Researcher: A tyrosine sits on a strand near the C-terminus of this target, a MutT/nudix family protein from Bacillales, just after a pair of lysines. I have a 78-residue minibinder that lies against that strand.

The target sequence is: MMLKYTIGFIKRGNEILMLNRNSSPDMGKWNGVGGKFEEGETPLECIIRETYEETGIRLKKEDVIYSGAVTWASENGRSGMYAFITEVPHDFEYTAPIEMVEGILCWKKIQWVCDEKNLGVVGHVPHFLPKMLSDEKQYEHRFFFSNGTVKKYEQIPLSDELTF

The starting design is: SSIDDYDPFENVVVEPKDGELVIKVELKAWDKNGEEVFEGVRELIAPLEYLKDEEKVEKIADKLADEVEEEFRKKLNQ

In silico complex, binder last:
């Protein structure tokens, strides 16, 4: 099964560049950059394009690391996104907060982003992101929501269909 | 009272480790004030070949989840 979305996190030292989108879904909450594929894109091409569109940052393919898949239940089965992490130099110059067309970008401390009690971040992010940052193995991170709240989280080995 | 009154959260990890498959289920629960009132863990070490049998792995995880939920229910009745 091919997932419909990508998500990306740019790490600078102990900070992650986060986007607070000004539209649904998840309006008003901090999230990674990313979005839907365009025709013929690989997941890597998609996240590089989305990152540029949303932040103005041009990532090099060799710096963008596929870090696993994030999936959730939808009406038509499971949906999800391929997740990528890019580490930039500690002195990487990107002045934030900055308002862009899609919303506000801001460097956020990793500890703040990954706090499971943090209601300012899209609900599944504090669960999967710490695992992707600390473990070189790639997993499928499965989420089950009830009333907008994560009720179950599964970390399972990445299937061949989600490996590339 | 029901365990659902305590906002339960289930965390399942399936991980290849040292030539085996580790299946671990953790249940946490909080009261209405956000205070953690339960944390329980169950784990089973399975043959690595179970990695190819998603249905069997799911059944094991479900059994471990049932066991940790039962532990929580027992604490509620104390």
């Amino acid at each position: 099964m091919m997932l419909k979305y990508t998500i990306g996190f740019i790490k600078r030292g102990n900070e992650i560049l986060m986007l607070n989108r000004n539209s649904s879904p998840d309006m008003g909450k901090w999230n990674g950059v990313g979005g839907k594929f365009e025709e013929g894109e690989t997941p890597l091409e998609c996240i590089i394009r989305e990152t540029y569109e949303e932040t103005g940052i041009r990532l090099k393919k060799e710096d963008v690391i596929y870090s696993g898949a994030v999936t959730w239940a939808s009406e038509n089965g499971r949906s999800g996104m391929y997740a990528f992490i890019t580490e930039v130099p500690h002195d990487f110059e990107y002045t934030a907060p900055i308002e862009m067309v899609e919303g506000i970008l801001c460097w956020k401390k990793i500890q703040w982003v990954c706090d499971e009690k943090n209601l300012g971040v899209v609900g599944h992010v504090p669960h999967f992101l710490p695992k992707m940052l600390s473990d070189e193995k790639q997993y499928e991170h499965r989420f089950f929501f009830s009333n907008g709240t994560v009720k179950k989280y599964e970390q399972i080995p990445l299937s061949d269909e989600l490996t590339f | 009272s029901s365990i659902d009154d305590y906002d339960p959260f289930e965390n399942v990890v399936v991980e290849p480790k040292d030539g085996e498959l580790v299946i671990k289920v953790e249940l946490k629960a909080w009261d209405k004030n956000g205070e953690e009132v339960f944390e329980g863990v169950r784990e089973l070490i399975a043959p690595l070949e179970y990695l190819k049998d998603e249905e069997k792995v799911e059944k094991i995880a479900d059994k471990l989840a049932d066991e940790v939920e039962e532990e929580f229910r027992k604490k509620l009745n104390q």

How do they meet?

Modeller: All the structures and outcomes here are computed predictions, not measurements. The tyrosine is the target's Tyr153. The binder's first strand pairs with the target's strand, forming backbone hydrogen bonds from Glu10, Val12 and Val14 to the target's Lys151, Tyr153 and Gln155. Off that strand, the binder's Leu51 rests on the target's Pro157, and its Glu54 and Glu58 form salt bridges with the target's Arg142. Each mutant is compared with the working design, the best one so far.

Researcher: What does P8A+F9A do?

Modeller: It ranks far worse, and no reliable complex is predicted. The binder's Pro8 only grazes the target's Lys151, whereas Phe9 nestles among the target's His127, Val150, Lys151 and Tyr153. Losing that ring is the likelier cause, though the edits are not separated.

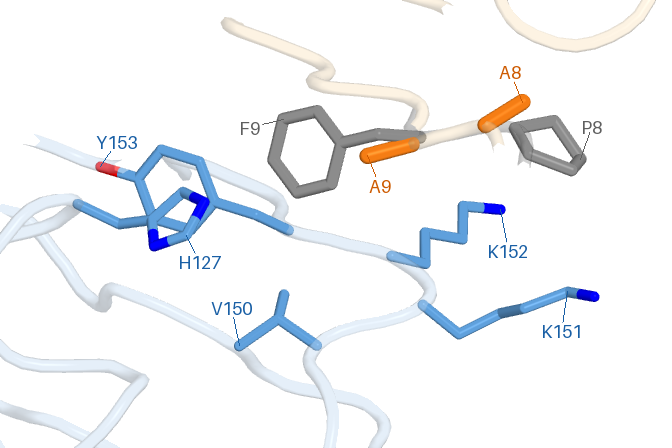
P8A+F9A beside the target's His127, Val150, Lys151 and Tyr153, with old side chains gray, new ones orange and target residues blue. Here and below, any dashes link polar atoms that lie close in one sampled model; the discussion ignores those that don't recur across predictions.

Researcher: And F9W+V13L?

Modeller: Predicted affinity decreases sharply, again without a trustworthy pose. Both edits add bulk to the binder's first strand. Tryptophan may be too large for the space Phe9 fills, but replacing Val13, which lies against the target's Gln155, could also contribute.

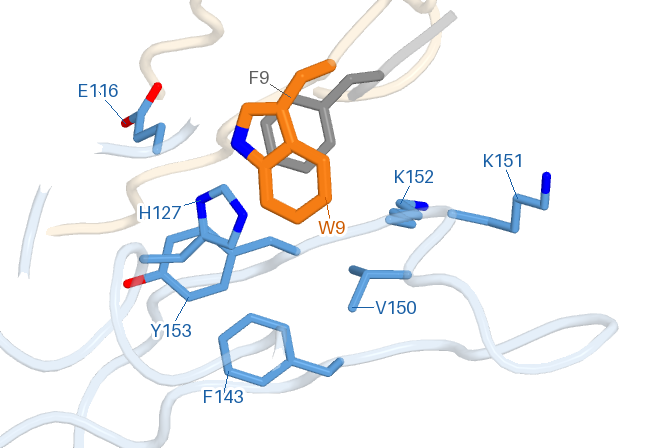
F9W with the target's His127, Phe143, Val150 and Tyr153.

Researcher: How does V14T fare?

Modeller: It is predicted to be strongly deleterious, and the model cannot place the binder with confidence. Besides bonding to the target's Gln155 through its backbone, Val14 presses against the target's Ile156 and Pro157. Threonine has nearly the same shape but trades a methyl for a hydroxyl, which suggests that this spot needs a nonpolar side chain.

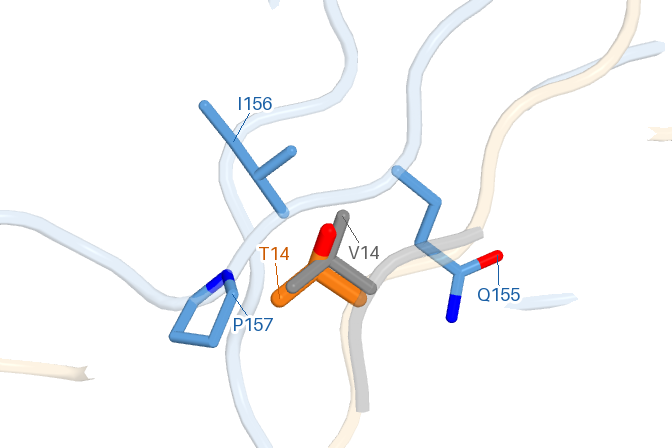
V14T next to the target's Gln155, Ile156 and Pro157.

Researcher: What about P8L?

Modeller: That mutant ranks better and becomes the working design. Leu8 only brushes the target's Lys151, as proline did, so the contacts do not explain the gain. Removing proline's ring may let the binder's backbone settle more easily.

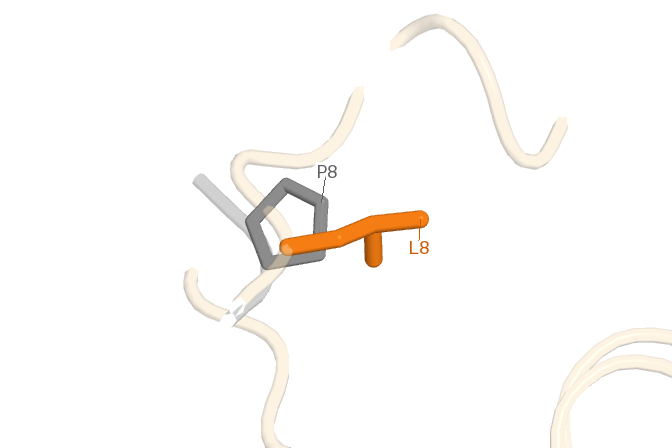
P8L, with no target residue close enough to be drawn.

Researcher: What happens with A61K?

Modeller: Predicted affinity increases, so Lys61 is carried forward with Leu8. Ala61, in the binder's second helix, has no lasting contact with the target, while lysine reaches a salt bridge with the target's Glu154. That pairing seems to outweigh some apparent costs: Lys61 is near the target's positive Arg142, the binder's Glu58 now sits near the negative Glu154, and Val13 leaves the target's Gln155.

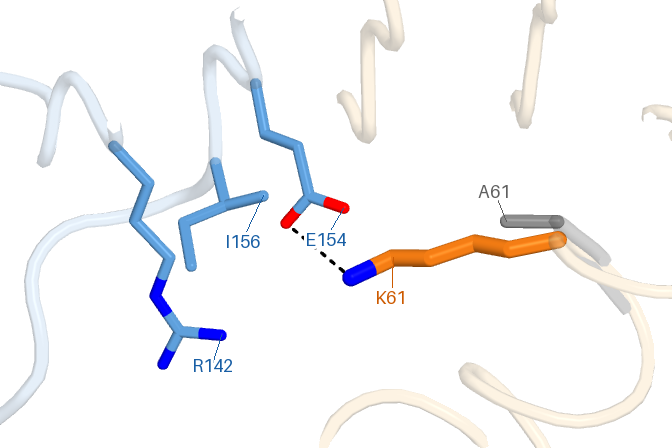
A61K with the target's Arg142, Glu154 and Ile156.

Researcher: And N11F+V14I?

Modeller: The pair is predicted to be beneficial, and both edits join the working design. Asn11 hardly reaches the target's Tyr153, but Phe11 lays an aromatic ring against it. Ile14 keeps valine's backbone bond and its contacts with the target's Ile156 and Pro157, with slightly more hydrocarbon. The binder's Glu15 also gains a salt bridge with the target's Lys137 and settles against Tyr139. Since the edits come together, neither can take the credit alone.

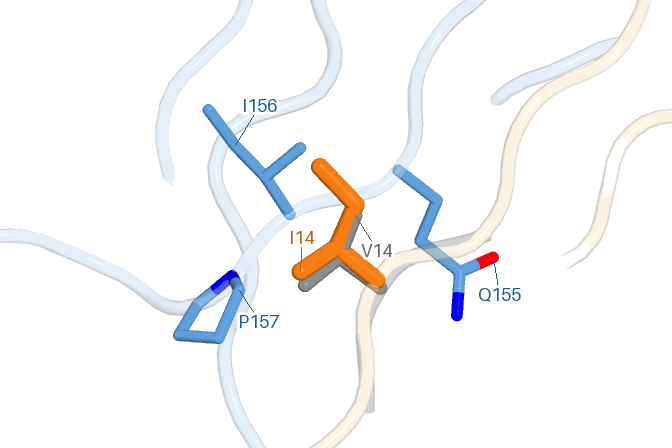
V14I beside the target's Gln155, Ile156 and Pro157.

Researcher: What does F11P give?

Modeller: A mutant that ranks far worse. Proline scarcely meets the target's Tyr153, and the neighbouring Glu10 loses its backbone bond to the target's Lys151, along with its packing and salt bridge with Lys152. Proline restricts the backbone and probably distorts the paired strand. Contacts regained further along, from the binder's Val13 to Gln155 and Pro16 to Lys137, do not make up for it.

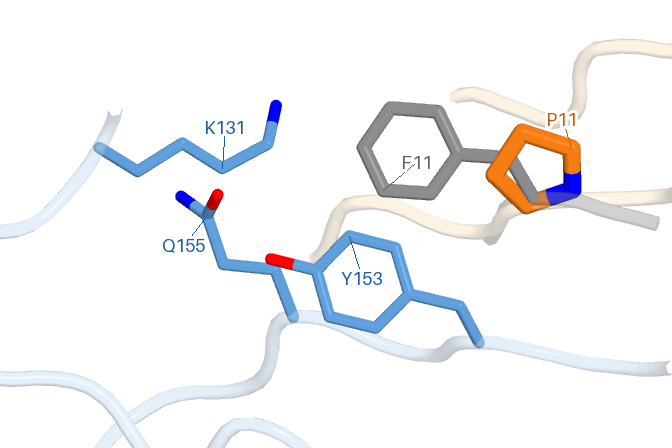
F11P with the target's Lys131, Tyr153 and Gln155.

Researcher: And F11V, at the same position?

Modeller: It ranks worse, so Phe11 stays. Valine suits a strand and still touches the target's Tyr153, but presumably covers less of it than a ring does. The binder's Val13 regains the target's Gln155, while Glu15 stops packing against the target's Tyr139.

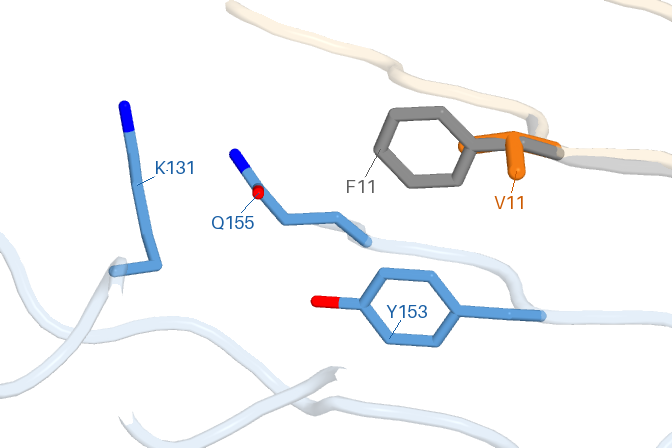
F11V near the target's Lys131, Tyr153 and Gln155.

Researcher: How about D7E+V12L?

Modeller: Predicted affinity decreases. Glu7 keeps the salt bridge that Asp7 makes with the target's Lys151, and Leu12 keeps valine's backbone bonds to Tyr153 and Gln155 and its contact with Glu154. The binder's Phe11 even gains contact with Gln155. The contacts offer no explanation, and this mutant cannot show which edit is responsible.

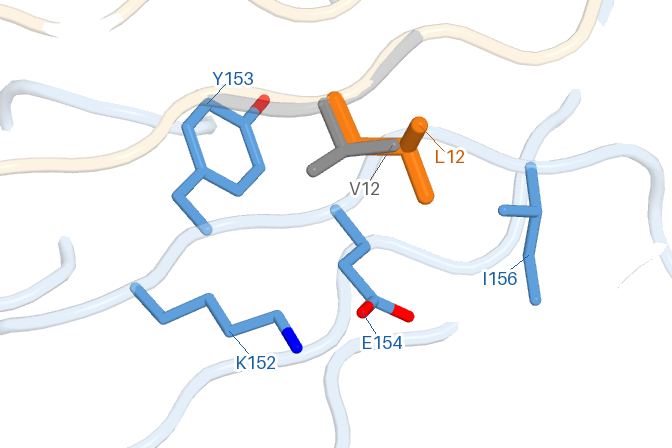
V12L among the target's Lys152, Tyr153, Glu154 and Ile156.

Researcher: What is the outcome for F11E?

Modeller: It is predicted to be deleterious. Glu11 still lies against the target's Tyr153 and adds a salt bridge with Lys131, but the binder's Glu15 loses its hold on the target's Lys137 and Tyr139. A new charge pair is no guarantee of improvement. With proline and valine also behind phenylalanine, a broad nonpolar face appears to suit position 11.

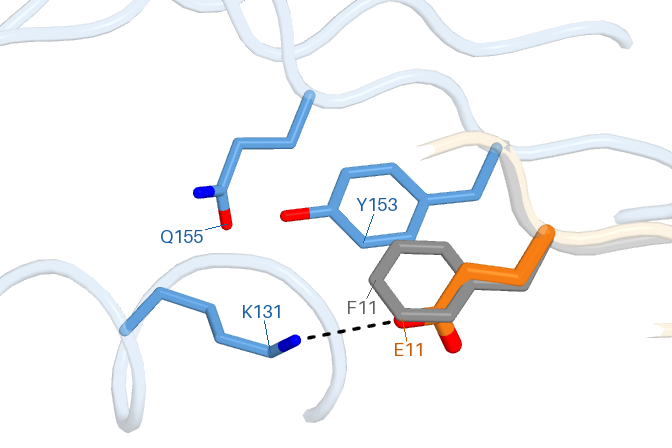
F11E with the target's Lys131, Tyr153 and Gln155.

Researcher: And E10G?

Modeller: This one ranks worse. Gly10 retains the backbone bonds to the target's Lys151 and Tyr153, but the packing and salt bridge with Lys152 disappear with the side chain. That suggests the glutamate adds something beyond strand pairing, although glycine's flexibility may also loosen the strand.

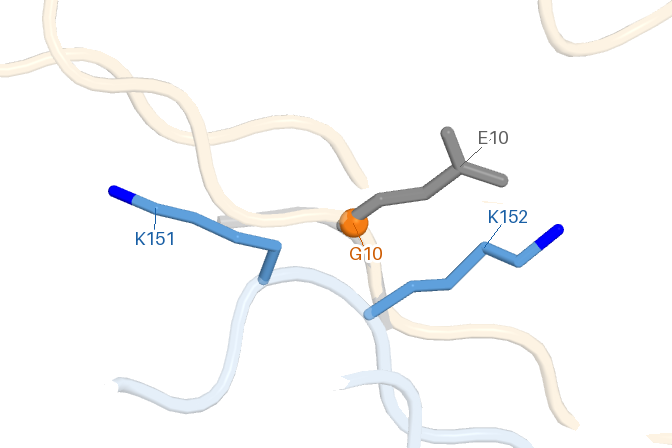
E10G opposite the target's Lys151 and Lys152.

Researcher: What does F9M do?

Modeller: Predicted affinity decreases. Methionine reaches the target's His127 and Val150 but no longer packs against Lys151 or Tyr153. Being hydrophobic is apparently not enough here: a slender, flexible chain seems to fill the space less well than a flat ring.

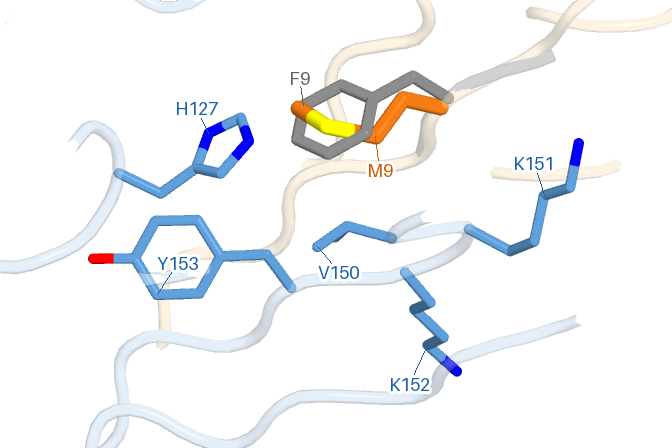
F9M among the target's His127, Val150, Lys151 and Tyr153.

Researcher: How does E15Y compare?

Modeller: It ranks worse than the working design. Glu15 forms a salt bridge with the target's Lys137, and both hydrogen bonds to and leans on Tyr139. Tyrosine merely skims Tyr139 and Pro157, and the binder's Pro16 slips off Pro157 as well. A bulky neutral ring looks like a poor substitute for the carboxylate.

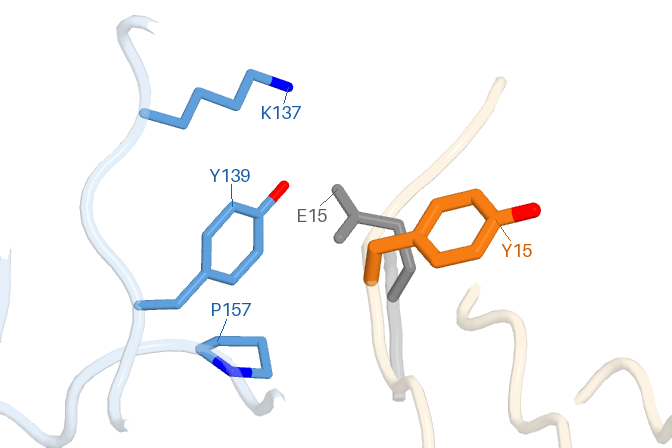
E15Y with the target's Lys137, Tyr139 and Pro157.

Researcher: And E10R?

Modeller: The edit is predicted to be deleterious. Arginine preserves the backbone bonds and still lies along the target's Lys152, but cannot form a salt bridge with it. Glycine and arginine both lose that charge pair, which points to the negative charge as the useful feature.

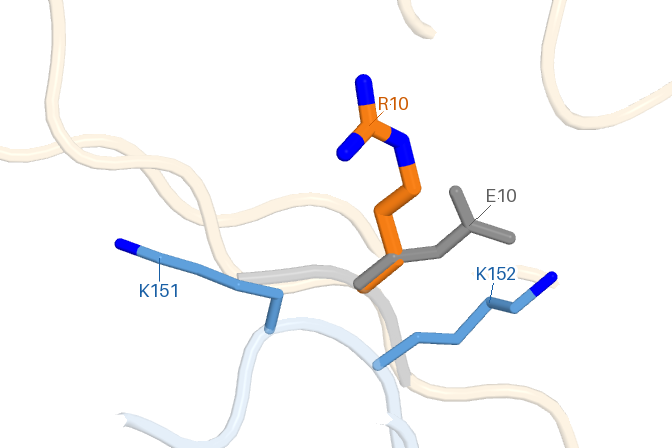
E10R beside the target's Lys151 and Lys152.

Researcher: What about E10I+E15R?

Modeller: Together they rank worse. Ile10 keeps the strand pairing and the packing against the target's Lys152, without the salt bridge. Arg15 gives up the target's Lys137 and Tyr139 for a hydrogen bond to Gln155. Their shares are unknown, but the result fits a preference for acidic side chains opposite these lysines.

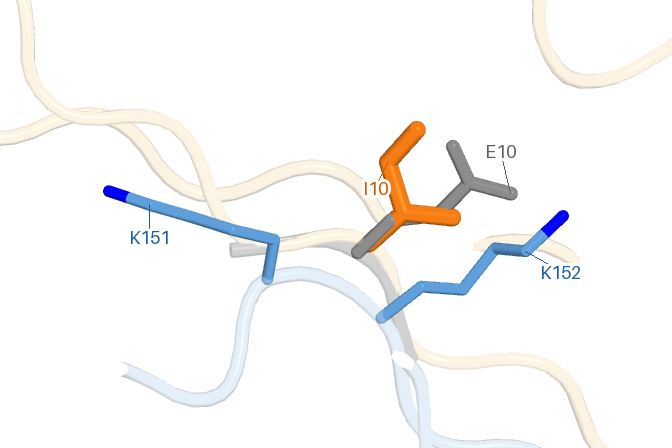
E10I next to the target's Lys151 and Lys152.

Researcher: What happens with P16A?

Modeller: It is predicted to be neutral, and the working design keeps its proline. Pro16 rests on the target's Pro157, while alanine makes only glancing contact with Pro157 and Lys137. This packing at the end of the paired stretch seems to contribute little.

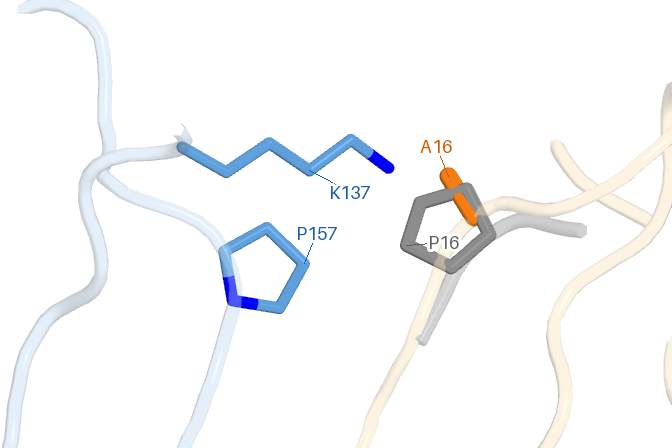
P16A with the target's Lys137 and Pro157.

Researcher: And V12L by itself?

Modeller: Predicted affinity decreases, so this edit could account for the result of D7E+V12L, leaving the effect of D7E unknown. Again Leu12 keeps valine's contacts and the binder's Phe11 gains the target's Gln155, so no lost contact explains it. Valine branches close to the backbone and generally favors strands more than leucine does, which may matter in the middle of the pairing.

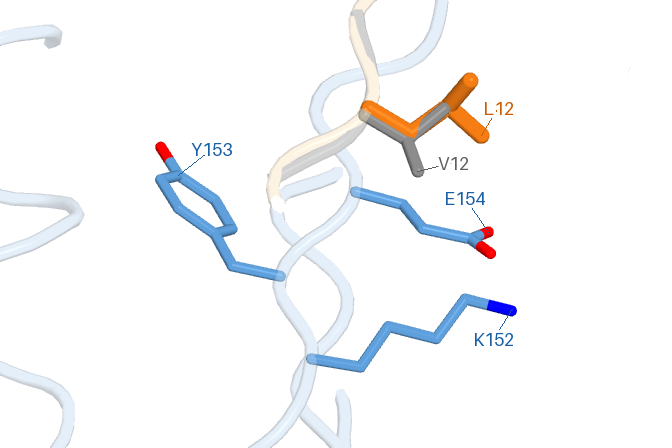
V12L near the target's Lys152, Tyr153 and Glu154.

Researcher: Which design comes out best overall?

Modeller: The one carrying P8L+N11F+V14I+A61K. It ranks far better than the start, and its interface is predicted with confidence.

Its sequence is: SSIDDYDLFEFVVIEPKDGELVIKVELKAWDKNGEEVFEGVRELIAPLEYLKDEEKVEKIKDKLADEVEEEFRKKLNQ

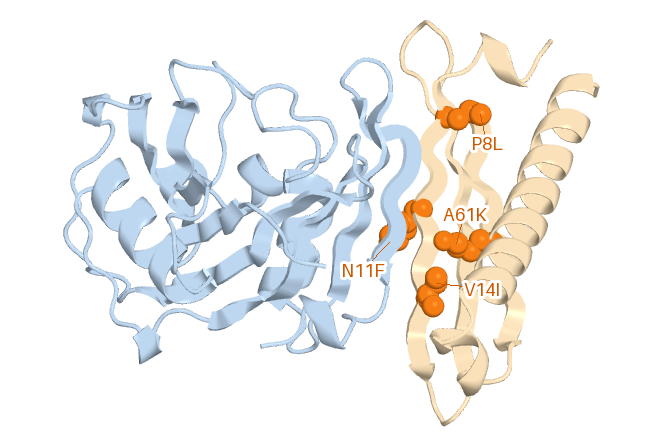
The whole final complex, with the target pale blue, the binder pale orange and the side chains that differ from the start as orange spheres.

Researcher: So what does this target want from a binder?

Modeller: The predictions favor a regular strand whose positions 10, 12 and 14 pair with the target's backbone from Lys151 to Gln155. Along it, they favor phenylalanine at 9 among the target's His127, Val150, Lys151 and Tyr153, phenylalanine at 11 against Tyr153, valine at 12, and a nonpolar side chain such as isoleucine at 14 against Ile156 and Pro157.

Around that core they favor complementary charges: the binder's Glu10 with the target's Lys152, Glu15 with Lys137 and Tyr139, and Lys61 with Glu154. Leucine is preferred to proline at 8, for unclear reasons, and position 16 tolerates alanine.

They argue against proline at 11, a hydroxyl at 14, leucine at 12, giving up the ring at 9 or 11, and removing or reversing the negative charge at 10 or 15. Tryptophan at 9 also deserves caution, though it appears only alongside another edit.